Researcher: The surface our nanobody covers is a patch of helix, strand and loop on a SpoIIAA-like protein from Pseudomonadota.

The target sequence is: MSVRFTIDHAARFVHAVAEGVCTLKDLEDYLDQIVVQGAMPYRKLWDCSQAKYQYTDADVMEVGARVSVYANMDPRGPIAIVATSPSTIEASLRFANLGGAKRPVKVFSTEAEARRWLFSQPEN

The starting nanobody is: QVQLVETGGGLVQPGGSLRLSCTASGFTFSTKMMTWYRQAPGKQRELVAVIFDSGGDTNYTDSVRGRFTISRDNTKNMVYLQMNSLKPEDTAVYYCNVNNYNSWGQGTQVTVSS

Here is the predicted structure of the unmutated complex.
């Protein structure tokens, strides 16, 4: 699995790391676990700095549709994204635009800056 | 209203240099990641360079790394692209953008003729 994550229920915090070749299936499995474990309102740190995305144009559209569905459930937890390659930065910007105004989403070059911003956001 | 105005393009010989400027208004500039894109004839627009709002970190597509430098001046709401060692394949219309993709300027034409 190219997405590893931990859910800290006490801290209401999710740390996810995408490494190697990351597929749409890997992202969908991650999102399903976030829903199943009740972590949608948590602060989420998504680190894709070591990832290569293997997405078709159809896959990119499907991710957008999935995000829209999740917005009806509990879209409030902020998301910080760590991205350091042009392709992952561009993908992260597309995701941020699809998430709409319901939650803060921001892209960072380092984990330290991402964590600082993430924990400066108000809790829901 | 977001406005982005690109300037500094022109005709240059291979190996030459140009400095592009982008004046931004209508948003809080200092808190936004800024980008340069380019679009060559018959091709899709592609990301060229990125400068983050905090720390000034930068990133570049491989074809320009080491030759192009993105920078910003938060006091003037400007972003720059210094382009050195220009090649014919750098010929394109260059656009700056703010990190929400919804706003494009007119762009500035860069032509590198052999």
């Amino acid at each position: 699995m190219s997405v590893r994550f931990t859910i800290d229920h006490a801290a209401r915090f999710v740390h996810a790391v995408a490494e190697g070749v990351c597929t749409l299936k890997d992202l969908e499995d991650y999102l399903d676990q976030i829903v199943v474990q009740g972590a949608m309102p948590y602060r989420k740190l998504w680190d894709c700095s070591q990832a290569k995305y293997q997405y078709t144009d159809a896959d990119v559209m499907e991710v957008g549709a999935r995000v829209s569905v999740y917005a009806n459930m509990d879209p409030r937890g902020p998301i910080a994204i760590v991205a350091t390659s042009p392709s992952t930065i561009e993908a992260s910007l597309r995701f941020a635009n699809l998430g709409g105004a319901k939650r803060p989403v921001k892209v960072f070059s380092t984990e330290a800056e991402a964590r600082r911003w993430l924990f400066s956001q108000p809790e829901n | 209203q977001v406005q982005l105005v690109e300037t500094g393009g022109g005709l240059v010989q291979p190996g030459g240099s140009l400095r592009l400027s982008c004046t931004a208004s209508g948003f809080t500039f200092s808190t936004k990641m800024m980008t340069w894109y380019r679009q060559a004839p018959g091709k899709q627009r592609e990301l060229v360079a990125v400068i983050f709002d905090s720390g000034g970190d930068t990133n570049y597509t491989d074809s320009v790394r080491g030759r192009f430098t993105i920078s910003r001046d938060n006091t003037k709401n400007m972003v720059y692209l210094q382009m050195n060692s220009l090649k014919p394949e750098d010929t394109a219309v260059y656009y700056c953008n703010v990190n929400n993709y919804n706003s494009w300027g007119q762009g500035t034409q860069v032509t590198v003729s052999s």

Modeller: All structures and binding outcomes here are computed, not measured. Numbering runs sequentially along each chain, without an antibody scheme. Each mutant is built on and compared with the reference, meaning the best design so far.

Researcher: Binder N100, in CDR3, only grazes target N97. What does N100G do to predicted affinity?

Modeller: It lowers it. The glycine backbone hydrogen-bonds to target N97, but in this setting that apparently fails to make up for the missing side chain.

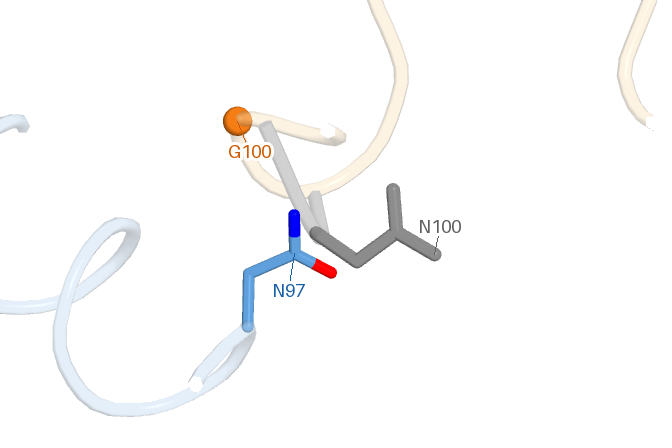
N100G beside target N97, with the old binder overlaid on the new pose, the old side chain gray, the new residue orange and the target blue. Only one of the repeated predictions is pictured each time, with dashes for its possible hydrogen bonds; a bond that most other predictions lack is treated as absent in the text.

Researcher: Binder F52, in CDR2, rests against target I89, V107, F108 and S109. Does predicted binding rise after F52G?

Modeller: No, it falls sharply, and no reliable binding arrangement emerges. Glycine removes the whole ring, which probably anchors the loop on this largely hydrophobic patch.

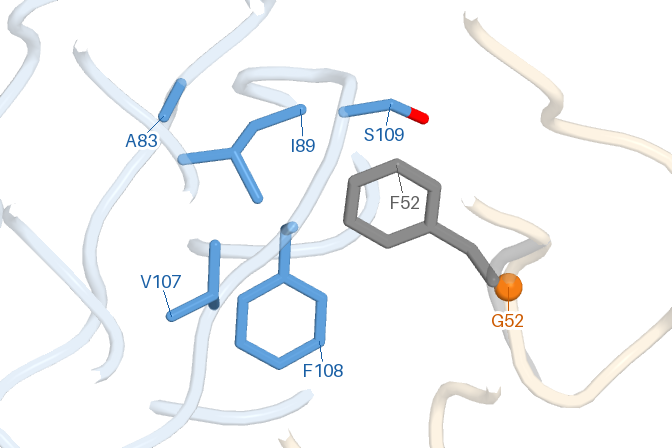
F52G overlaid on the earlier pose, with target A83, I89, V107, F108 and S109.

Researcher: Binder D57, also in CDR2, lies against target S109 and hydrogen-bonds to it, close to the like-charged E113. Which way does D57F move predicted binding?

Modeller: Steeply downward, leaving the docking uncertain. Phenylalanine removes the charge but cannot make the hydrogen bond, and its bulk may suit this polar spot poorly.

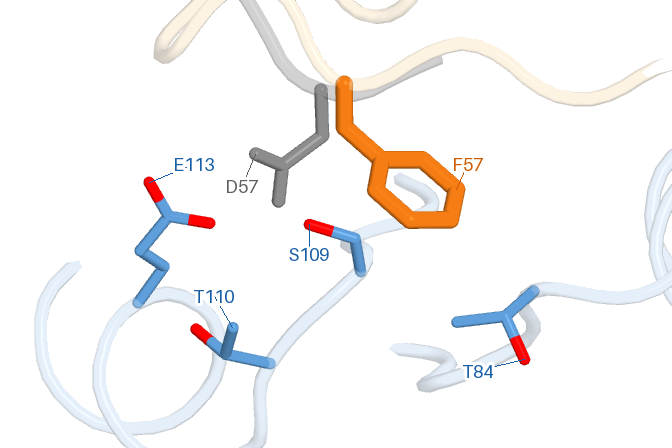
D57F with target T84, S109, T110 and E113.

Researcher: Binder N99, in CDR3, brushes target L93 and N97. Does N99L cost us any predicted binding?

Modeller: Yes, a great deal, and the binder finds no convincing placement. Leucine is similar in size to asparagine, so the likelier problem is the loss of a polar group.

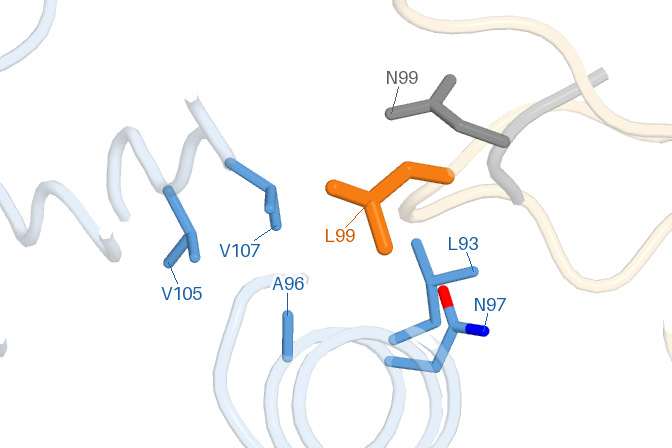
N99L with target L93, A96, N97, V105 and V107.

Researcher: Starting from those same light contacts at N99, what does N99E do to predicted affinity?

Modeller: It raises it, and N99E becomes the reference. The glutamate makes only glancing contact with target L93 and K106. A longer polar side chain may reach better toward the lysine, though such faint contacts hardly settle the reason.

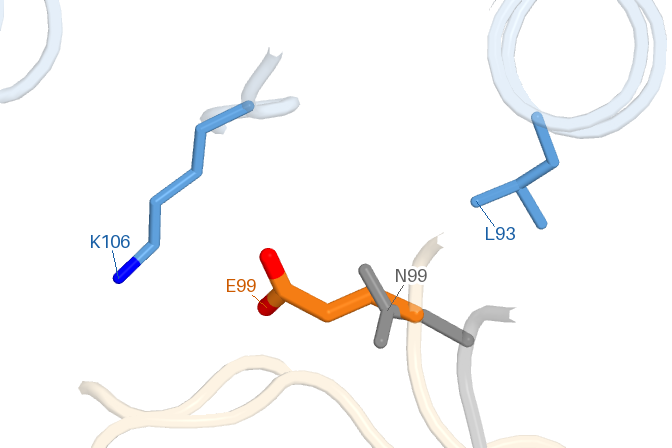
N99E with target L93 and K106.

Researcher: In this reference, binder Y101 of CDR3 just skims target N97. Does predicted binding rise after Y101H?

Modeller: No, it stays about flat, so we keep tyrosine. Histidine hydrogen-bonds to target N97 through its backbone. Neither ring seems to contribute much here.

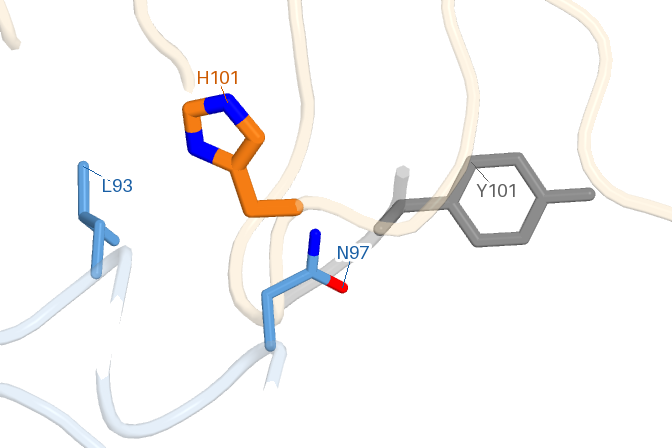
Y101H with target L93 and N97.

Researcher: Binder F52 still sits against target I89, V107, F108 and S109. In which direction does F52V shift predicted binding?

Modeller: Far downward, with no trustworthy pose. Valine is hydrophobic, but probably too short to span the patch from the helix to the strand.

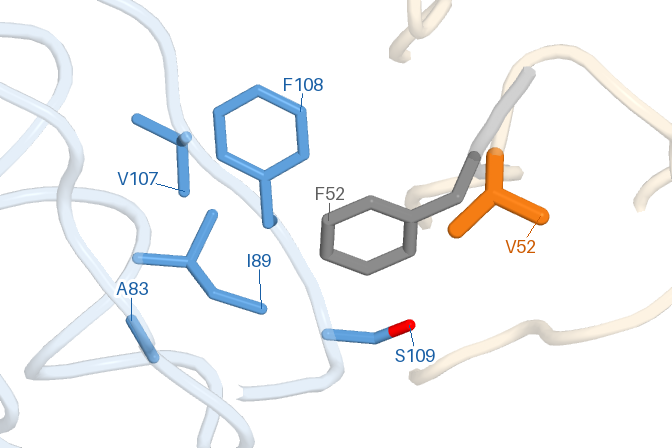
F52V overlaid on the earlier pose, with target A83, I89, V107, F108 and S109.

Researcher: Does F52N, replacing that same ring and its contacts, cost us predicted binding?

Modeller: Yes, heavily, and again the complex is poorly defined. A small polar amide is presumably a weak substitute for a broad nonpolar face.

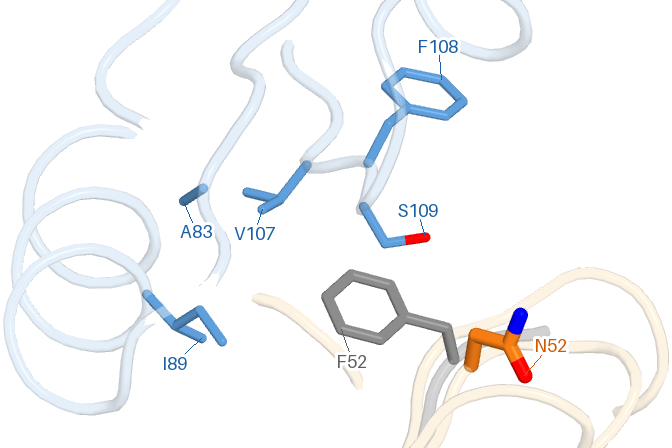
F52N overlaid on the earlier pose, with target A83, I89, V107, F108 and S109.

Researcher: With E99 present, binder N100 leans on target A96 and hydrogen-bonds to the backbone of V105. What does N100D do to predicted affinity?

Modeller: Nothing meaningful, so the reference stands. The aspartate's backbone hydrogen-bonds to target N97, and binder Y101 gains contact with target R94. The new contacts may roughly balance the old.

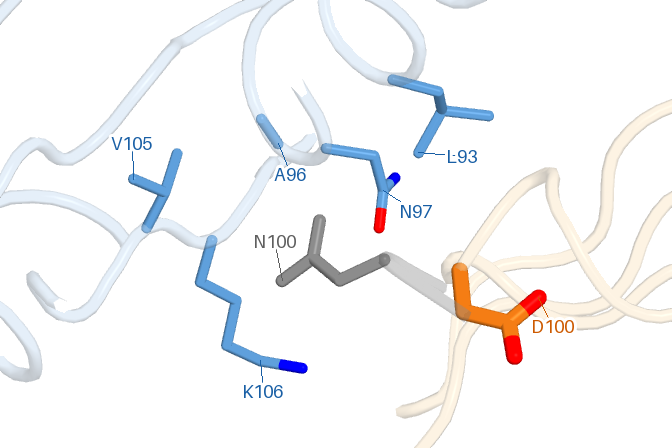
N100D with target L93, A96, N97, V105 and K106.

Researcher: Binder E99 lightly touches target L93 and K106. Does predicted binding rise after E99Q?

Modeller: No, it stays about level, and glutamate remains. Glutamine brushes target L93, N97, V105 and K106. Since the neutral amide does as well, length and polarity seem to matter more than charge.

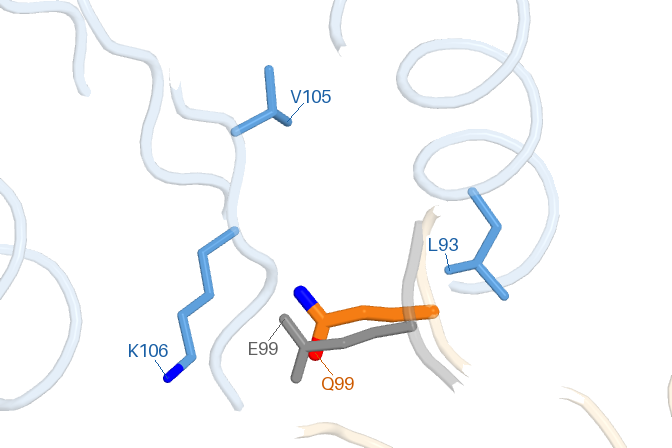
E99Q with target L93, V105 and K106.

Researcher: Binder N100 still has its contact with target A96 and its bond to the V105 backbone. Which way does N100A take predicted binding?

Modeller: Sharply downward, with no dependable placement. Alanine lacks the polar group of asparagine or aspartate. Those two also adopt unusual backbone angles more readily, which may matter in this loop.

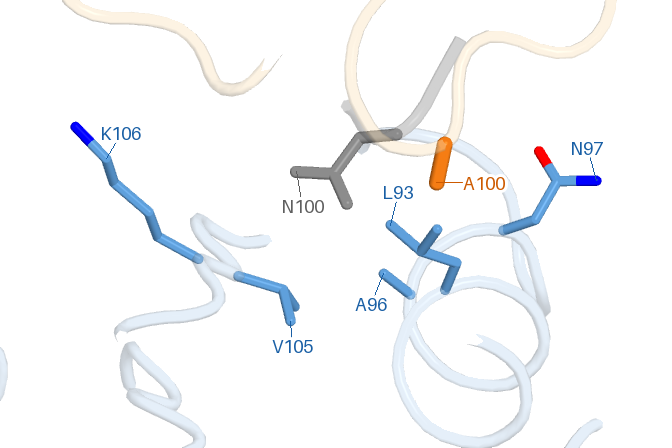
N100A with target L93, A96, N97, V105 and K106.

Researcher: Now take N100G on the E99 background, replacing the asparagine that meets target A96 and V105. Does it cost us predicted binding?

Modeller: No, it gains binding, and N99E/N100G becomes the reference. Binder G100 and E99 both make backbone hydrogen bonds to target N97, while binder N59 loses contact with target P86. Glycine may allow a loop shape that alanine resists. The same substitution hurts beside N99, so its value depends on its neighbour.

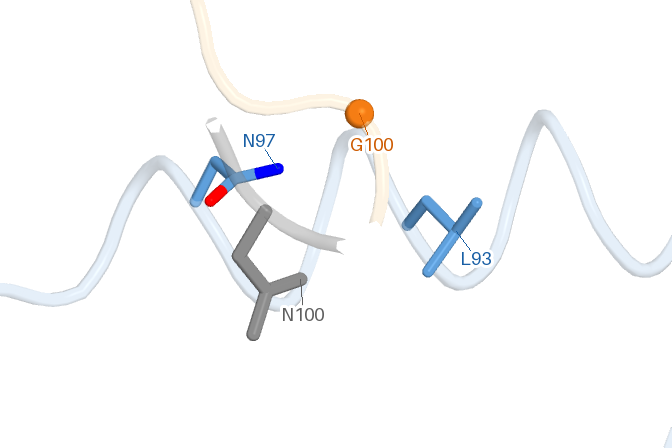
N100G with target L93 and N97, the old binder overlaid on the new pose.

Researcher: Binder V50, in CDR2, rests on target I89. What does V50I do to predicted affinity?

Modeller: It holds about steady, so valine stays. Isoleucine also meets I89, and binder N59 regains target P86. There seems to be room for an extra carbon, but little reward for it.

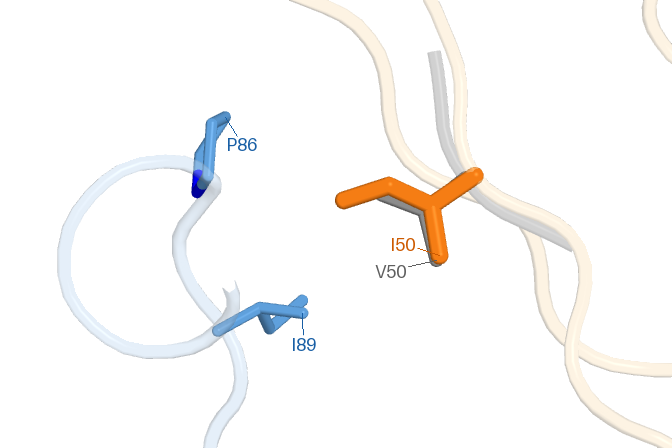
V50I with target P86 and I89.

Researcher: Binder D57 still touches and hydrogen-bonds to target S109, near the negative E113. Does predicted binding rise after D57K?

Modeller: No, it falls a long way. Lysine only skims target S109, T110 and E113, forming no salt bridge, although binder N59 picks up target P86. Together with D57F, this suggests that aspartate's snug hydrogen bond is worth more than relief from the nearby like charge.

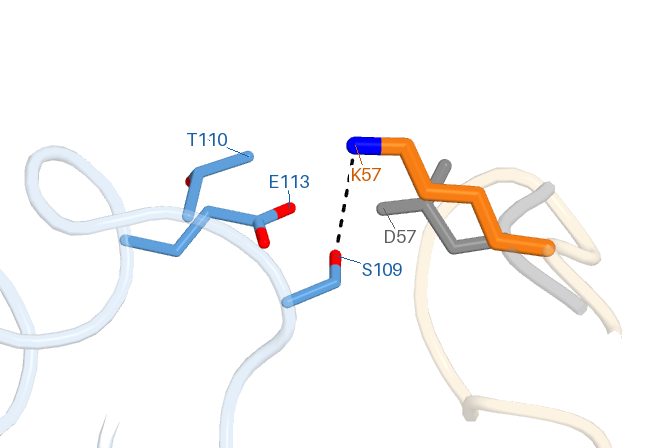
D57K with target S109, T110 and E113.

Researcher: Binder M33, in CDR1, nestles against target I89, L93 and V107. In which direction does M33N move predicted binding?

Modeller: Upward, so M33N joins the reference. Asparagine hydrogen-bonds to the backbone of target V107. Binder framework residue L47 trades contact with target P86 for a backbone hydrogen bond to E90, and binder N59 gains target I89. Binder E99 settles against target K106 and gives up its backbone bond to target N97. The shorter side chain may let the binder reseat itself while satisfying a polar group on the strand's backbone.

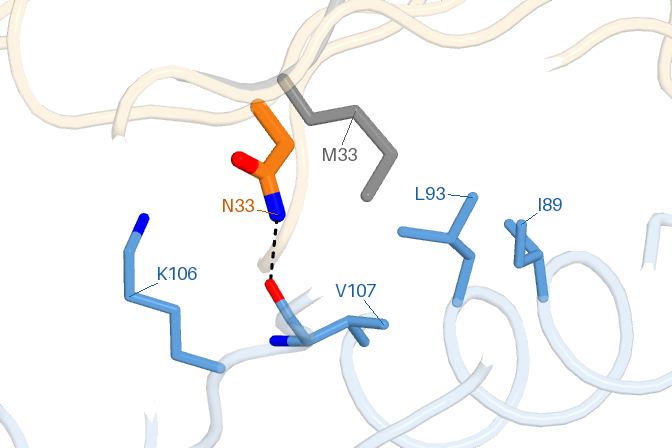
M33N with target I89, L93, K106 and V107.

Researcher: Binder F52 keeps its contacts with target I89, V107, F108 and S109. Does F52Y cost us predicted binding?

Modeller: Yes, binding drops. Tyrosine retains V107, F108 and S109 and hydrogen-bonds to the backbone of target A83, but loses I89. The bond from binder L47 to target E90 also goes. Accommodating the hydroxyl probably shifts the fit, so an added hydrogen bond need not be a net gain.

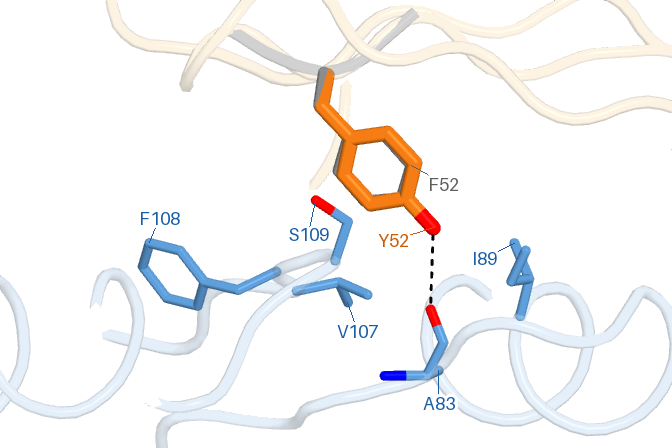
F52Y with target A83, I89, V107, F108 and S109.

Researcher: What does F52M, in place of that ring on the same patch, do to predicted affinity?

Modeller: It lowers it. Methionine only grazes target V107, F108 and S109. Binder N59 gains target P86, but binder L47 loses its bond to target E90. A flexible hydrophobic chain apparently covers this surface less well than a flat ring.

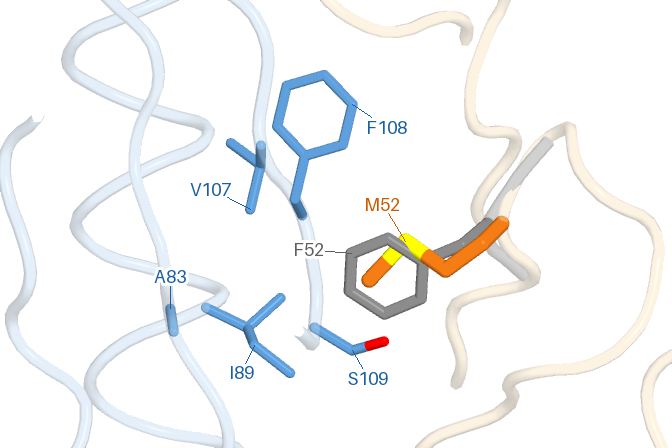
F52M with target A83, I89, V107, F108 and S109.

Researcher: Binder V50 still lies against target I89. Does predicted binding rise after V50F?

Modeller: No, it falls. Phenylalanine reaches both I89 and L93, binder N59 gains target P86, and binder D57 is no longer close to target E113. However, binder L47 loses its bond to target E90, and binder E99 loses target L93. The ring probably pushes its neighbours out of place in a space that suits valine or isoleucine.

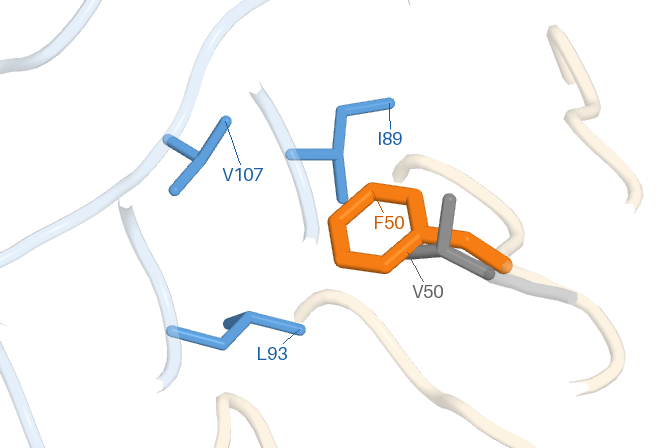
V50F with target I89, L93 and V107.

Researcher: On this reference, with binder F52 against target I89, V107, F108 and S109, which way does F52G move predicted binding?

Modeller: Downward. The binder adopts a different pose, and the glycine has no lasting contact with the target. The accumulated substitutions do not appear to make the ring dispensable.

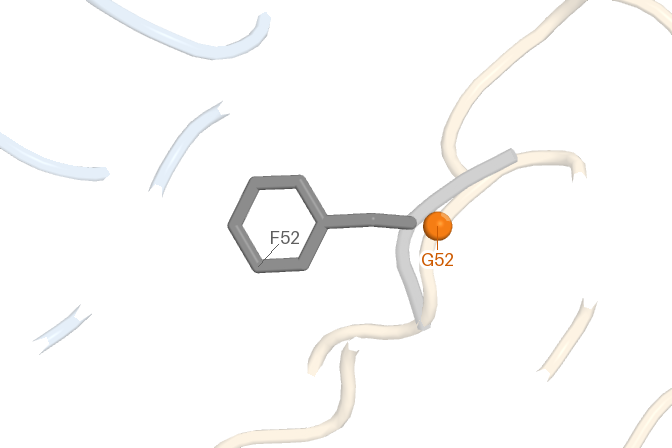
F52G with the old binder overlaid on the new pose and no target residue near enough to draw.

Researcher: Which design comes out best overall?

Modeller: M33N/N99E/N100G, which is predicted to bind far better than the starting nanobody, with moderate confidence in the modelled interface.

Its sequence is: QVQLVETGGGLVQPGGSLRLSCTASGFTFSTKNMTWYRQAPGKQRELVAVIFDSGGDTNYTDSVRGRFTISRDNTKNMVYLQMNSLKPEDTAVYYCNVEGYNSWGQGTQVTVSS

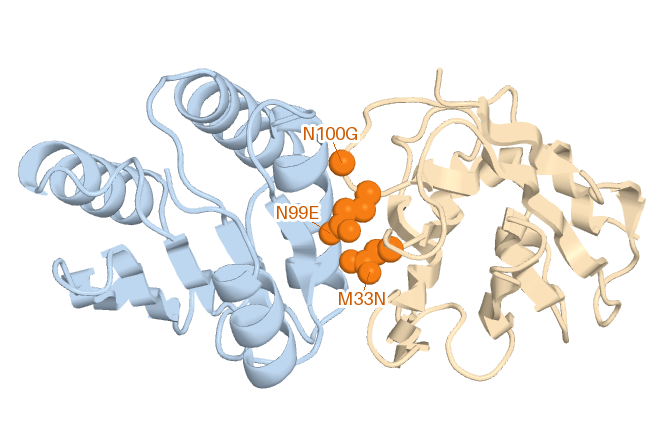
The final complex, with the target pale blue, the binder pale orange and the side chains that differ from the start as orange spheres.

Researcher: What does this target want from a binder?

Modeller: The predictions favor hydrophobic contact around target I89 and V107, supported by well-placed polar groups. Binder position 52 wants phenylalanine across target I89, V107, F108 and S109, and position 50 a compact hydrophobe such as valine or isoleucine. Position 57 favors aspartate bonding to target S109, and position 33 asparagine bonding to the V107 backbone.

In CDR3, position 99 favors a long polar side chain. In the final model, E99 contacts target L93, forms a salt bridge with K106 and bonds to the V107 backbone, though glutamine does about as well where it is compared. With E99 present, glycine is favored at 100, bonding through its backbone to target N97.

Other contacts appear in the model but are untested by substitution. Binder T31 and D53 engage target K106, binder L47 meets target I89 and E90, binder N59 meets target T84 and I89, and the binder's N97 hydrogen-bonds to the target's N97.

The predictions argue against smaller, more flexible or hydroxyl-bearing replacements at binder position 52, a ring at 50, phenylalanine or lysine at 57, leucine at 99 and alanine at 100. They also favor revisiting a substitution once its neighbour changes.